Student: How does a binder cover exposed hydrophobic side chains while also satisfying the arginines and lysines around them? That is the problem at this site on a bacterial NUDIX domain-containing protein.

The target sequence is: MIQKHCFECGTALIEKELEEEGIVPYCPKCQQYRFPMYNVAVSMIVVDEETRKILLIQQYGKPSYILVAGYVNRGEAEEHAVVREVREETGLEVEHLRFNRTKFFEPSNTLMQPFGRL

The starting minibinder is: NNHFDLRAMIYEEMKNGRTATINFEADYDDGDDARYTITAVLTYTDKDGNTQTETYTVIVYDDSEDSDDDFLDSFQDLYFDVLSEMYRLLQ

In silico complex, binder last:
């Protein structure tokens, strides 16, 4: 999301140079730099250990099947979000999560935190 | 054999009416260098209304106790990479 206004006071942001960081949005009223913001989401690859099938969920109204995924709530740890999203979407309880690696998903400006459990 | 079986499809239709499908498939070869080949086939409508197809391939060798994790990680990585490219192409 492109920031046009200060999230605290609503003042229109200006461009201001911050040494080696380059041009950063700045709120002149708050006198603070407003660094870029990202969405944070988790993804979970869930496997049935006996059948070795990967669980995909159907998007409502679409012939699409996707990995379990969802955004991290305010104040929520990423590992908690994984357990919550898997429960919400599938009814399953997962434990002993394994983290893959952070991946930037540009289409939605999202830092994706992919997890798996085998 | 007890190895992963992967077949999945993602379908997307944009507000501009352009569409895309991604088909994922994994094949296992138990020859001399046992390995998975993970393939994503992206089929989309270009701006002129013509159908275009792009294919992405990742090989995951089944040569260690980490091979299952490597397969899952590689599929997950490919999944998001191809999905990102799909949205870029449908803009």
């Amino acid at each position: 999301m492109i920031q046009k206004h200060c999230f605290e006071c609503g003042t229109a942001l200006i461009e201001k140079e911050l040494e080696e960081e380059g041009i950063v949005p700045y709120c002149p009223k708050c006198q603070q730099y407003r660094f870029p913001m990202y969405n944070v989401a988790v993804s979970m690859i869930v496997v049935d250990e006996e059948t070795r099938k990967i669980l995909l969920i159907q998007q409502y109204g679409k012939p699409s099947y996707i990995l379990v995924a969802g955004y991290v709530n305010r104040g929520e740890a990423e590992e908690h979000a994984v357990v919550r999203e898997v429960r919400e979407e599938t009814g399953l309880e997962v434990e002993h999560l394994r983290f893959n690696r952070t991946k930037f998903f540009e289409p939605s400006n999202t830092l994706m935190q992919p997890f798996g459990r085998l | 054999n007890n190895h992963f079986d992967l077949r999945a499809m993602i379908y997307e239709e944009m507000k501009n009416g352009r569409t895309a499908t991604i088909n994922f498939e994994a094949d296992y070869d138990d020859g001399d260098d046992a390995r998975y080949t993970i393939t994503a086939v992206l089929t989309y409508t270009d701006k002129d209304g013509n159908t275009q197809t792009e294919t992405y391939t990742v090989i995951v060798y089944d040569d260690s106790e980490d091979s299952d994790d490597d397969f899952l990680d590689s599929f997950q990585d490919l999944y998001f990479d191809v999905l990102s490219e799909m949205y870029r192409l449908l803009q």

Tutor: Burying nonpolar surface is generally favorable, but polar groups stripped of water need new partners. The structures here are computed rather than measured, as is each verdict on whether binding strengthens, weakens or holds.

Student: What does the binder mutant Y11W/Y36M do?

Tutor: Predicted affinity increases, making this the best design so far. On the binder's first strand, Trp11 keeps tyrosine's contact with target Pro63 and its backbone hydrogen bond to Ser64, and the larger ring also reaches Lys62. Met36, on the third strand, has no stable target contact. Tryptophan is the likelier contributor, though the replacements are not separated.

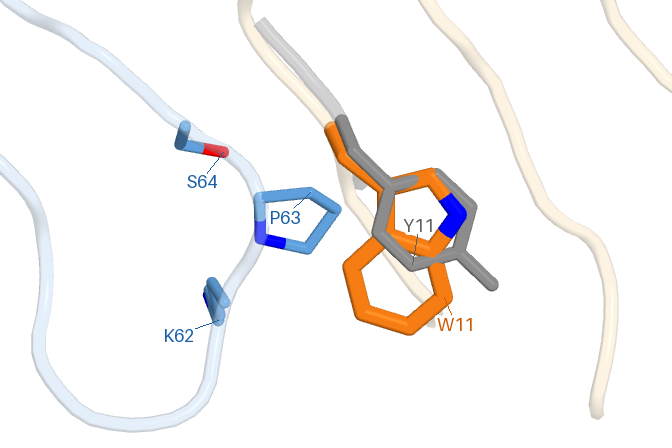
Y11W beside target Lys62, Pro63 and Ser64, with the old side chain gray, the new one orange and target residues blue. These views use one predicted model apiece and draw its polar contacts as dashes; some don't hold up in repeat predictions, and the text doesn't count them.

Student: With both carried forward, what about D73L/Q76N?

Tutor: Predicted affinity decreases sharply. In the binder's helix, Leu73 gives up aspartate's salt bridge to target Arg98. Binder Gln76 hydrogen-bonds to target Ser43, Asn100 and the Phe115 backbone, whereas asparagine, one carbon shorter, keeps only a contact with Pro114. Lost charge and lost reach may both matter.

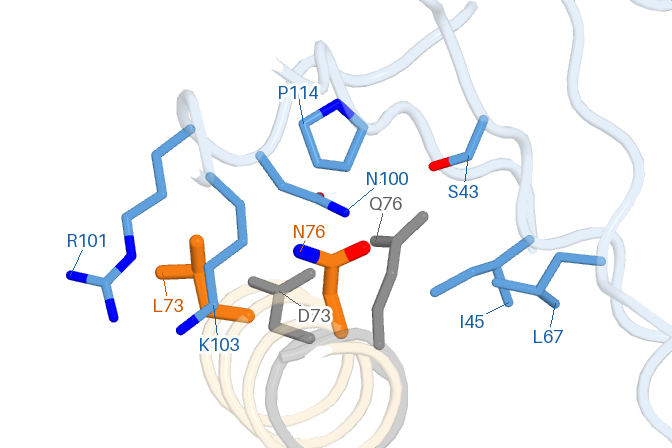
D73L/Q76N with target Ser43, Asn100, Arg101 and Pro114.

Student: How does F4Y/L72H fare?

Tutor: It decreases predicted affinity. Binder Leu72 nestles among target Ile45, Val47, Ile54 and Leu118, while histidine meets only Ile45. In the binder's opening loop, Tyr4 also loses phenylalanine's contact with target Leu118. A polar ring at 72 probably suits this hydrophobic patch poorly.

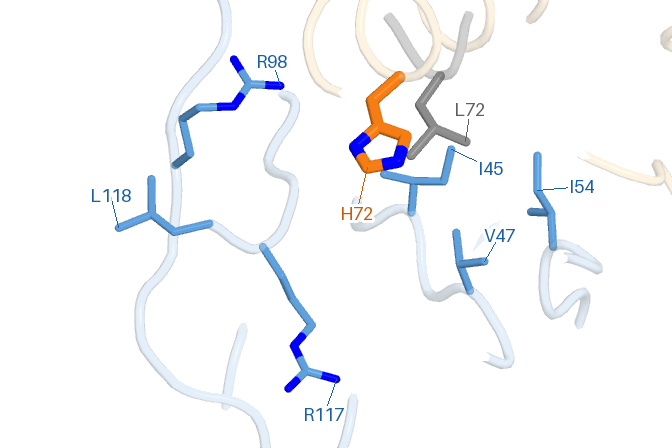
L72H among target Ile45, Val47, Ile54 and Leu118.

Student: And D68I/D73N?

Tutor: There is a large decrease in predicted affinity. The binder's helical Asp68 and Asp73 pair with target Arg52 and Arg98, respectively, and both replacements remove the charge. That is a plausible cause, but the mutant cannot be placed reliably on the target, so its new contacts are unknown.

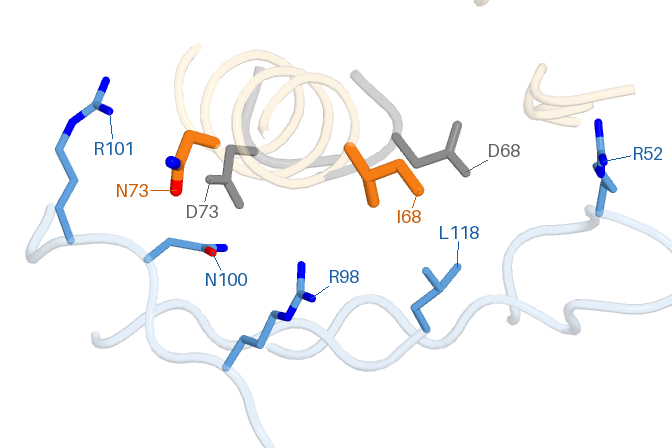
D68I/D73N with target Arg52, Arg98 and Asn100.

Student: What happens with D77Q/S84W/Y87M?

Tutor: Predicted affinity decreases steeply. Binder Gln77 still hydrogen-bonds to target Asn100, but a neutral hydrogen bond replaces the salt bridge to Arg101. Farther along the binder's helix, Trp84 adds contact with target Glu106, while Met87 keeps Phe105 and loses Pro107. The added packing apparently cannot make up for the losses, though no single replacement can be blamed.

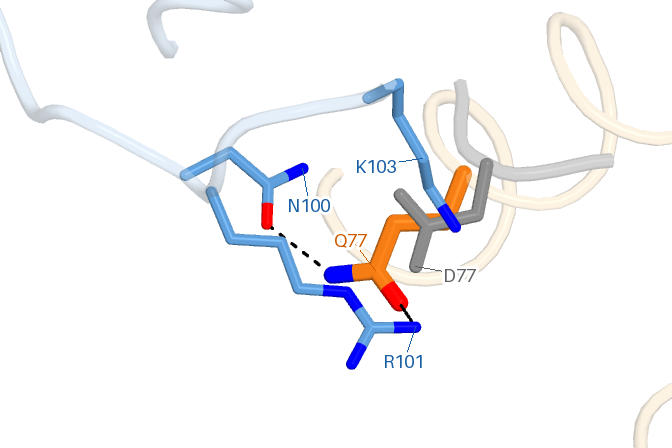
D77Q beside target Asn100, Arg101 and Lys103.

Student: What about Q76R/Y87M?

Tutor: This also greatly decreases predicted affinity. Binder Arg76 retains the hydrogen bond to the target's Phe115 backbone, but loses those to Ser43 and Asn100 and brings positive charge near Arg98, which probably repels it. Binder Met87 again covers less than tyrosine, this time touching target Pro107 without Phe105.

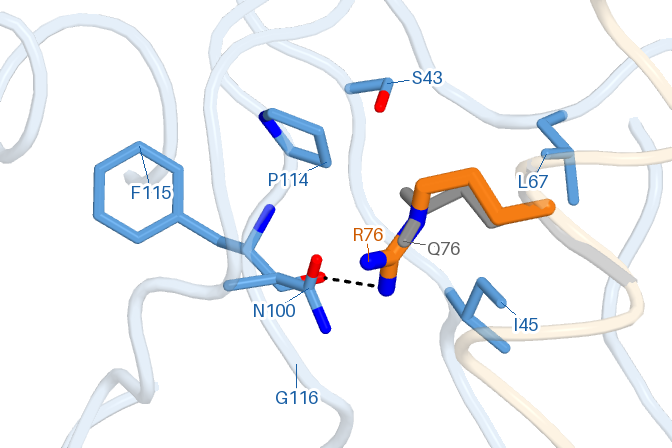
Q76R with target Ser43, Asn100, Pro114 and Phe115.

Student: How does M9G/Q76D compare?

Tutor: Predicted affinity decreases. Binder Asp76 hydrogen-bonds to target Asn100 but no longer to Ser43 or Phe115, consistent with its shorter reach. On the binder's first strand, Gly9 loses methionine's packing against target Pro63, and the backbone pairing with target Tyr65 shifts to binder Ile10. Glycine's flexibility may unsettle that strand.

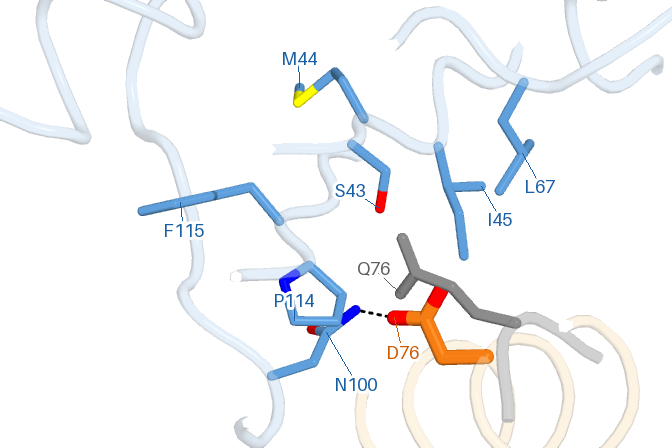
Q76D with target Ser43, Ile45, Asn100 and Phe115.

Student: What does F75R/Y87R do?

Tutor: It brings a large decrease in predicted affinity. Binder Phe75 normally rests against target Ile45 and Ile54, and binder Tyr87 against target Phe105 and Pro107. Charged groups would presumably be costly to bury on these nonpolar surfaces, but the mutant's modelled position is too uncertain to show where the arginines go.

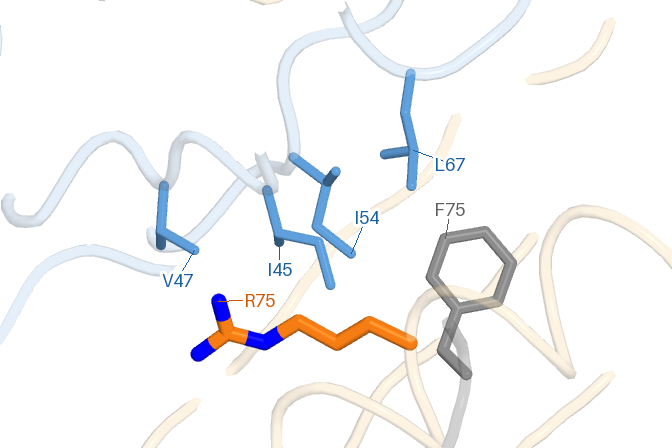
F75R with target Ile45, Val47, Ile54 and Leu67.

Student: And D69N/D77G?

Tutor: Predicted affinity decreases markedly. Binder Asn69 trades a salt bridge with target Arg98 for a neutral hydrogen bond. Binder Gly77 loses both the hydrogen bond to target Asn100 and the salt bridge to Arg101, and merely grazes Lys103. Glycine also tends to destabilize helices, so the cost may extend beyond contacts.

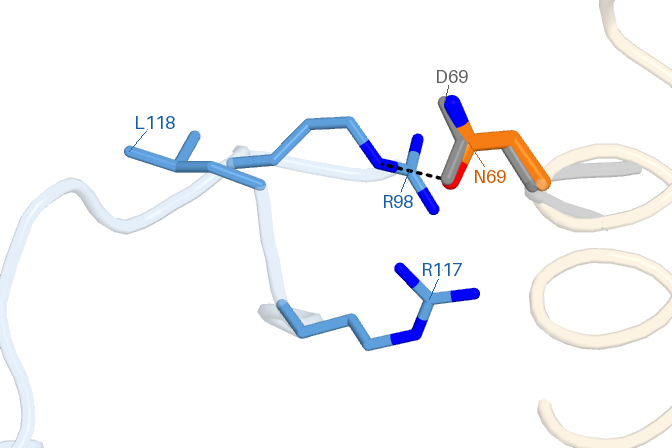
D69N near target Arg98, Arg117 and Leu118.

Student: What comes of L72V/F75L/Y79R?

Tutor: A steep decrease in predicted affinity. The binder's smaller Val72 and Leu75 each touch only target Ile45, both losing Ile54. Binder Arg79 stays against target Leu67 but lacks tyrosine's hydrogen bond to that backbone and its contact with Ile66. Together they seem to leave the hydrophobic center underfilled.

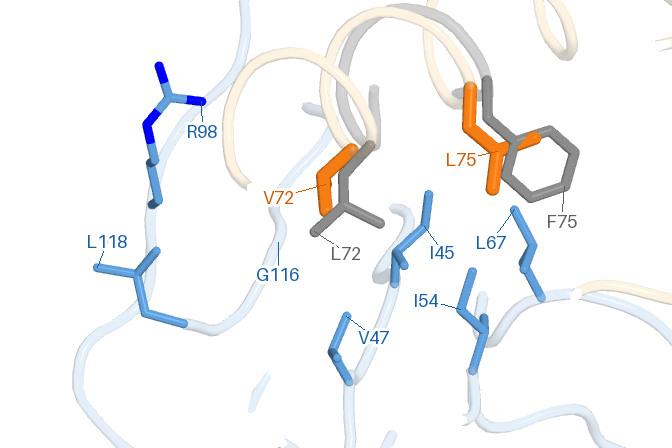
L72V and F75L facing target Ile45, Val47, Ile54 and Leu67.

Student: How about A8R/Q76L/Y87F?

Tutor: Predicted affinity decreases. Binder Leu76 lies against target Ile45 and Pro114 as glutamine does, but its side chain cannot hydrogen-bond, suggesting that filling this space is not enough. Binder Arg8 only brushes target Leu56, where alanine sits snugly, and neighboring Met9 loses its backbone pairing with target Tyr65. Binder Phe87 preserves tyrosine's contacts.

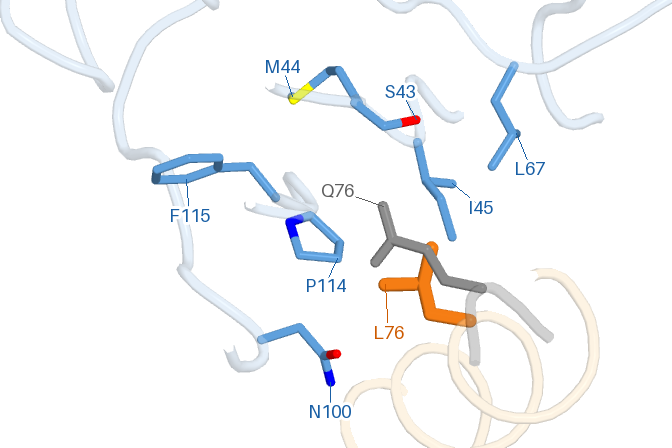
Q76L among target Ile45, Asn100, Pro114 and Phe115.

Student: What does H3G/D68E change?

Tutor: Predicted affinity is essentially unchanged, so the best design so far remains Y11W/Y36M. Binder position 3 hardly meets target Arg52 as either histidine or glycine. Binder Glu68 loses contact with target Leu118 but keeps the Arg52 salt bridge, suggesting that either acid can serve here.

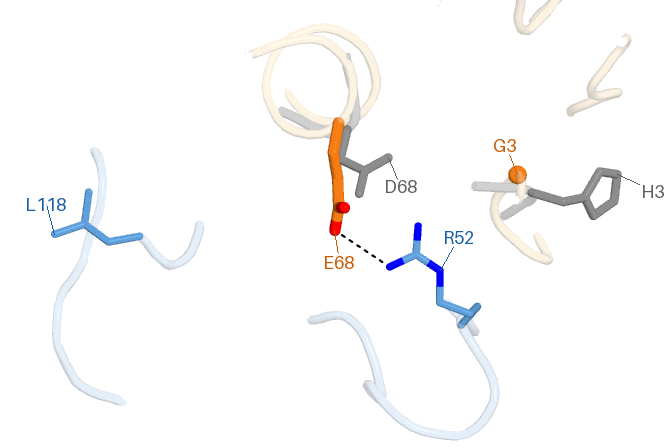
H3G/D68E with target Arg52 and Leu118.

Student: And L72I/D77Q/Y87F?

Tutor: This mutant decreases predicted affinity. Binder Ile72, branched closer to the backbone than leucine, holds target Ile45 and Val47 but misses Ile54 and Leu118. Binder Gln77 finds hydrogen bonds to target Lys103 and the Arg101 backbone, yet forfeits the salt bridge. Since binder Phe87 retains its contacts, the other replacements look more responsible.

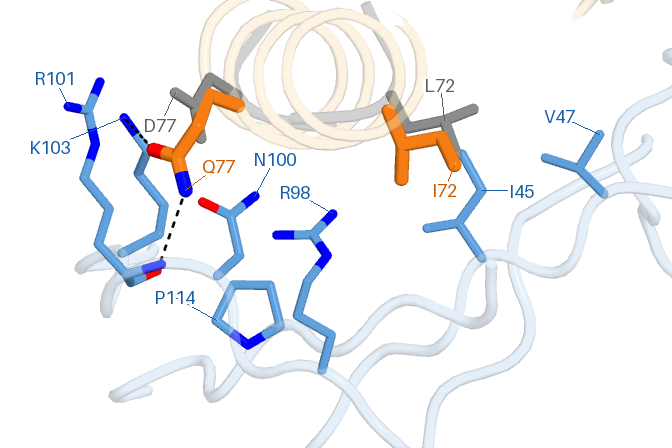
L72I and D77Q with target Ile45, Val47, Arg101 and Lys103.

Student: What happens with D69T/S84Q?

Tutor: Predicted affinity increases, and both replacements join the best design so far. Binder Gln84 keeps serine's contacts with target Phe105 and Pro107 and extends far enough to hydrogen-bond to the Glu106 backbone, a plausible source of the gain. Binder Thr69 still touches target Arg98 without a salt bridge, so that particular charge pair appears dispensable, at least in this combination.

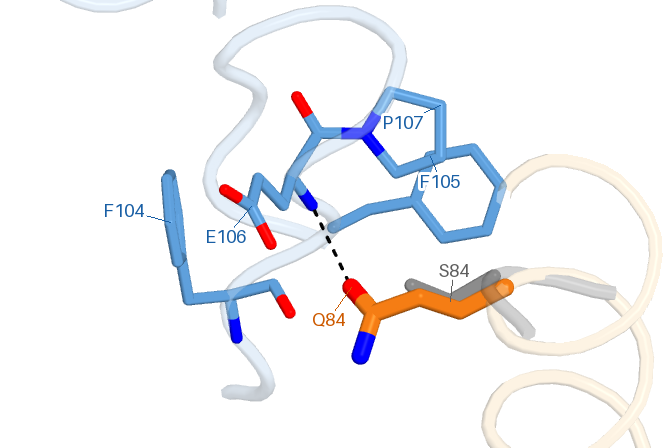
S84Q beside target Phe105, Glu106 and Pro107.

Student: From that design, what does D5V/W11P/D73E do?

Tutor: It decreases predicted affinity. Binder Glu73 reproduces aspartate's contacts with target Arg98 and Asn100, so the cause probably lies elsewhere. Binder Pro11, which has no backbone NH, loses the hydrogen bond to target Ser64 and tryptophan's packing, and the strand's nearby links to target Tyr65 and Lys62 disappear. In the binder's loop, Val5 loses a backbone hydrogen bond to target Arg52.

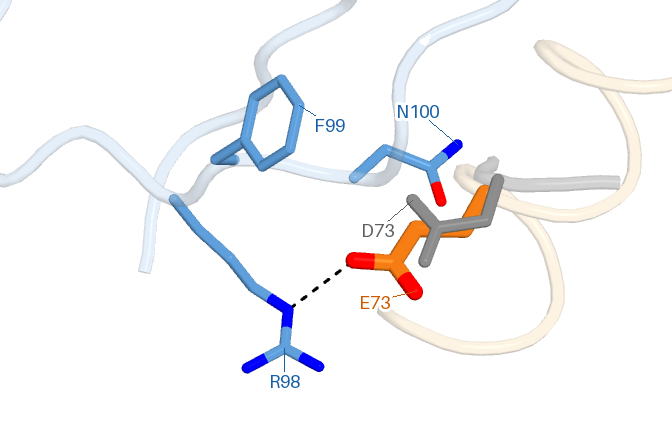
D73E beside target Arg98, Phe99 and Asn100.

Student: How does L72I/D77W/F80Y fare?

Tutor: Predicted affinity decreases greatly. Binder Trp77 lies across target Arg101, Thr102 and Lys103 without aspartate's salt bridge or hydrogen bond. Binder Ile72 again misses target Ile54, though it reaches Leu118. Binder Tyr80 gains a hydrogen bond to target Ser43 and contact with Phe105, but its own effect cannot be read from this combination.

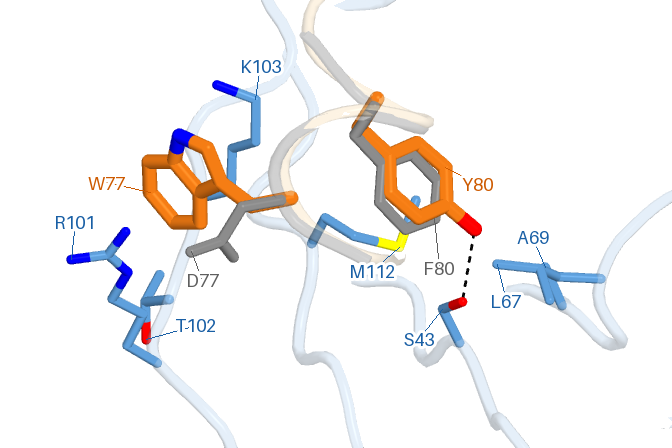
D77W and F80Y with target Ser43, Arg101, Lys103 and Met112.

Student: What about M36Y/S67A/E85L?

Tutor: Predicted affinity increases, and all three are kept, restoring the binder's original Tyr36. None of these positions contacts the target steadily, before or after. Elsewhere, binder Asn2 gains a hydrogen bond to the target's Glu50 backbone, and binder Asp5 exchanges its backbone bond to target Arg52 for a salt bridge with Lys53. The contacts offer no direct explanation, although Ala67 and Leu85 might stabilize the binder's helix.

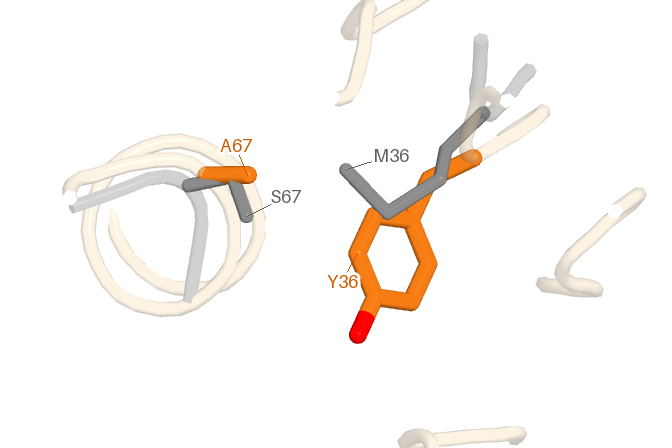
M36Y and S67A, with no target residue near enough to be drawn.

Student: Which design is best overall?

Tutor: It carries Y11W/S67A/D69T/S84Q/E85L, with a large increase in predicted affinity over the start and a confidently modelled interface.

Its sequence is: NNHFDLRAMIWEEMKNGRTATINFEADYDDGDDARYTITAVLTYTDKDGNTQTETYTVIVYDDSEDADTDFLDSFQDLYFDVLQLMYRLLQ

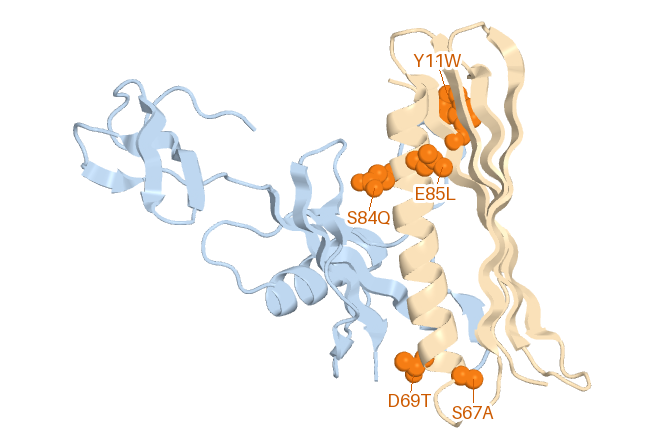
The whole final complex, with the target pale blue, the binder pale orange and side chains that differ from the start as orange spheres.

Student: So what does this target want from a binder?

Tutor: The predictions favor a helix with a well-fitted hydrophobic face, though grouped replacements make each preference an inference. Binder Leu72, Phe75 and Tyr79 cover the target's Ile45, Ile54 and Leu67 patch, binder Phe80 meets target Met112, and an aromatic ring at binder position 87 spans target Phe105 and Pro107. Glutamines at binder positions 76 and 84 reach the target's backbone, while acids at 68, 73 and 77 pair with target Arg52, Arg98 and Arg101. Alongside the helix, the binder's first strand hydrogen-bonds to target Ser64 and Tyr65, with a large aromatic favored at binder position 11.

The predictions disfavor shrinking the binder's hydrophobic side chains or making them polar or charged, replacing Leu72 or Gln76, neutralizing position 73 or 77, and putting glycine or proline into the contacting strand.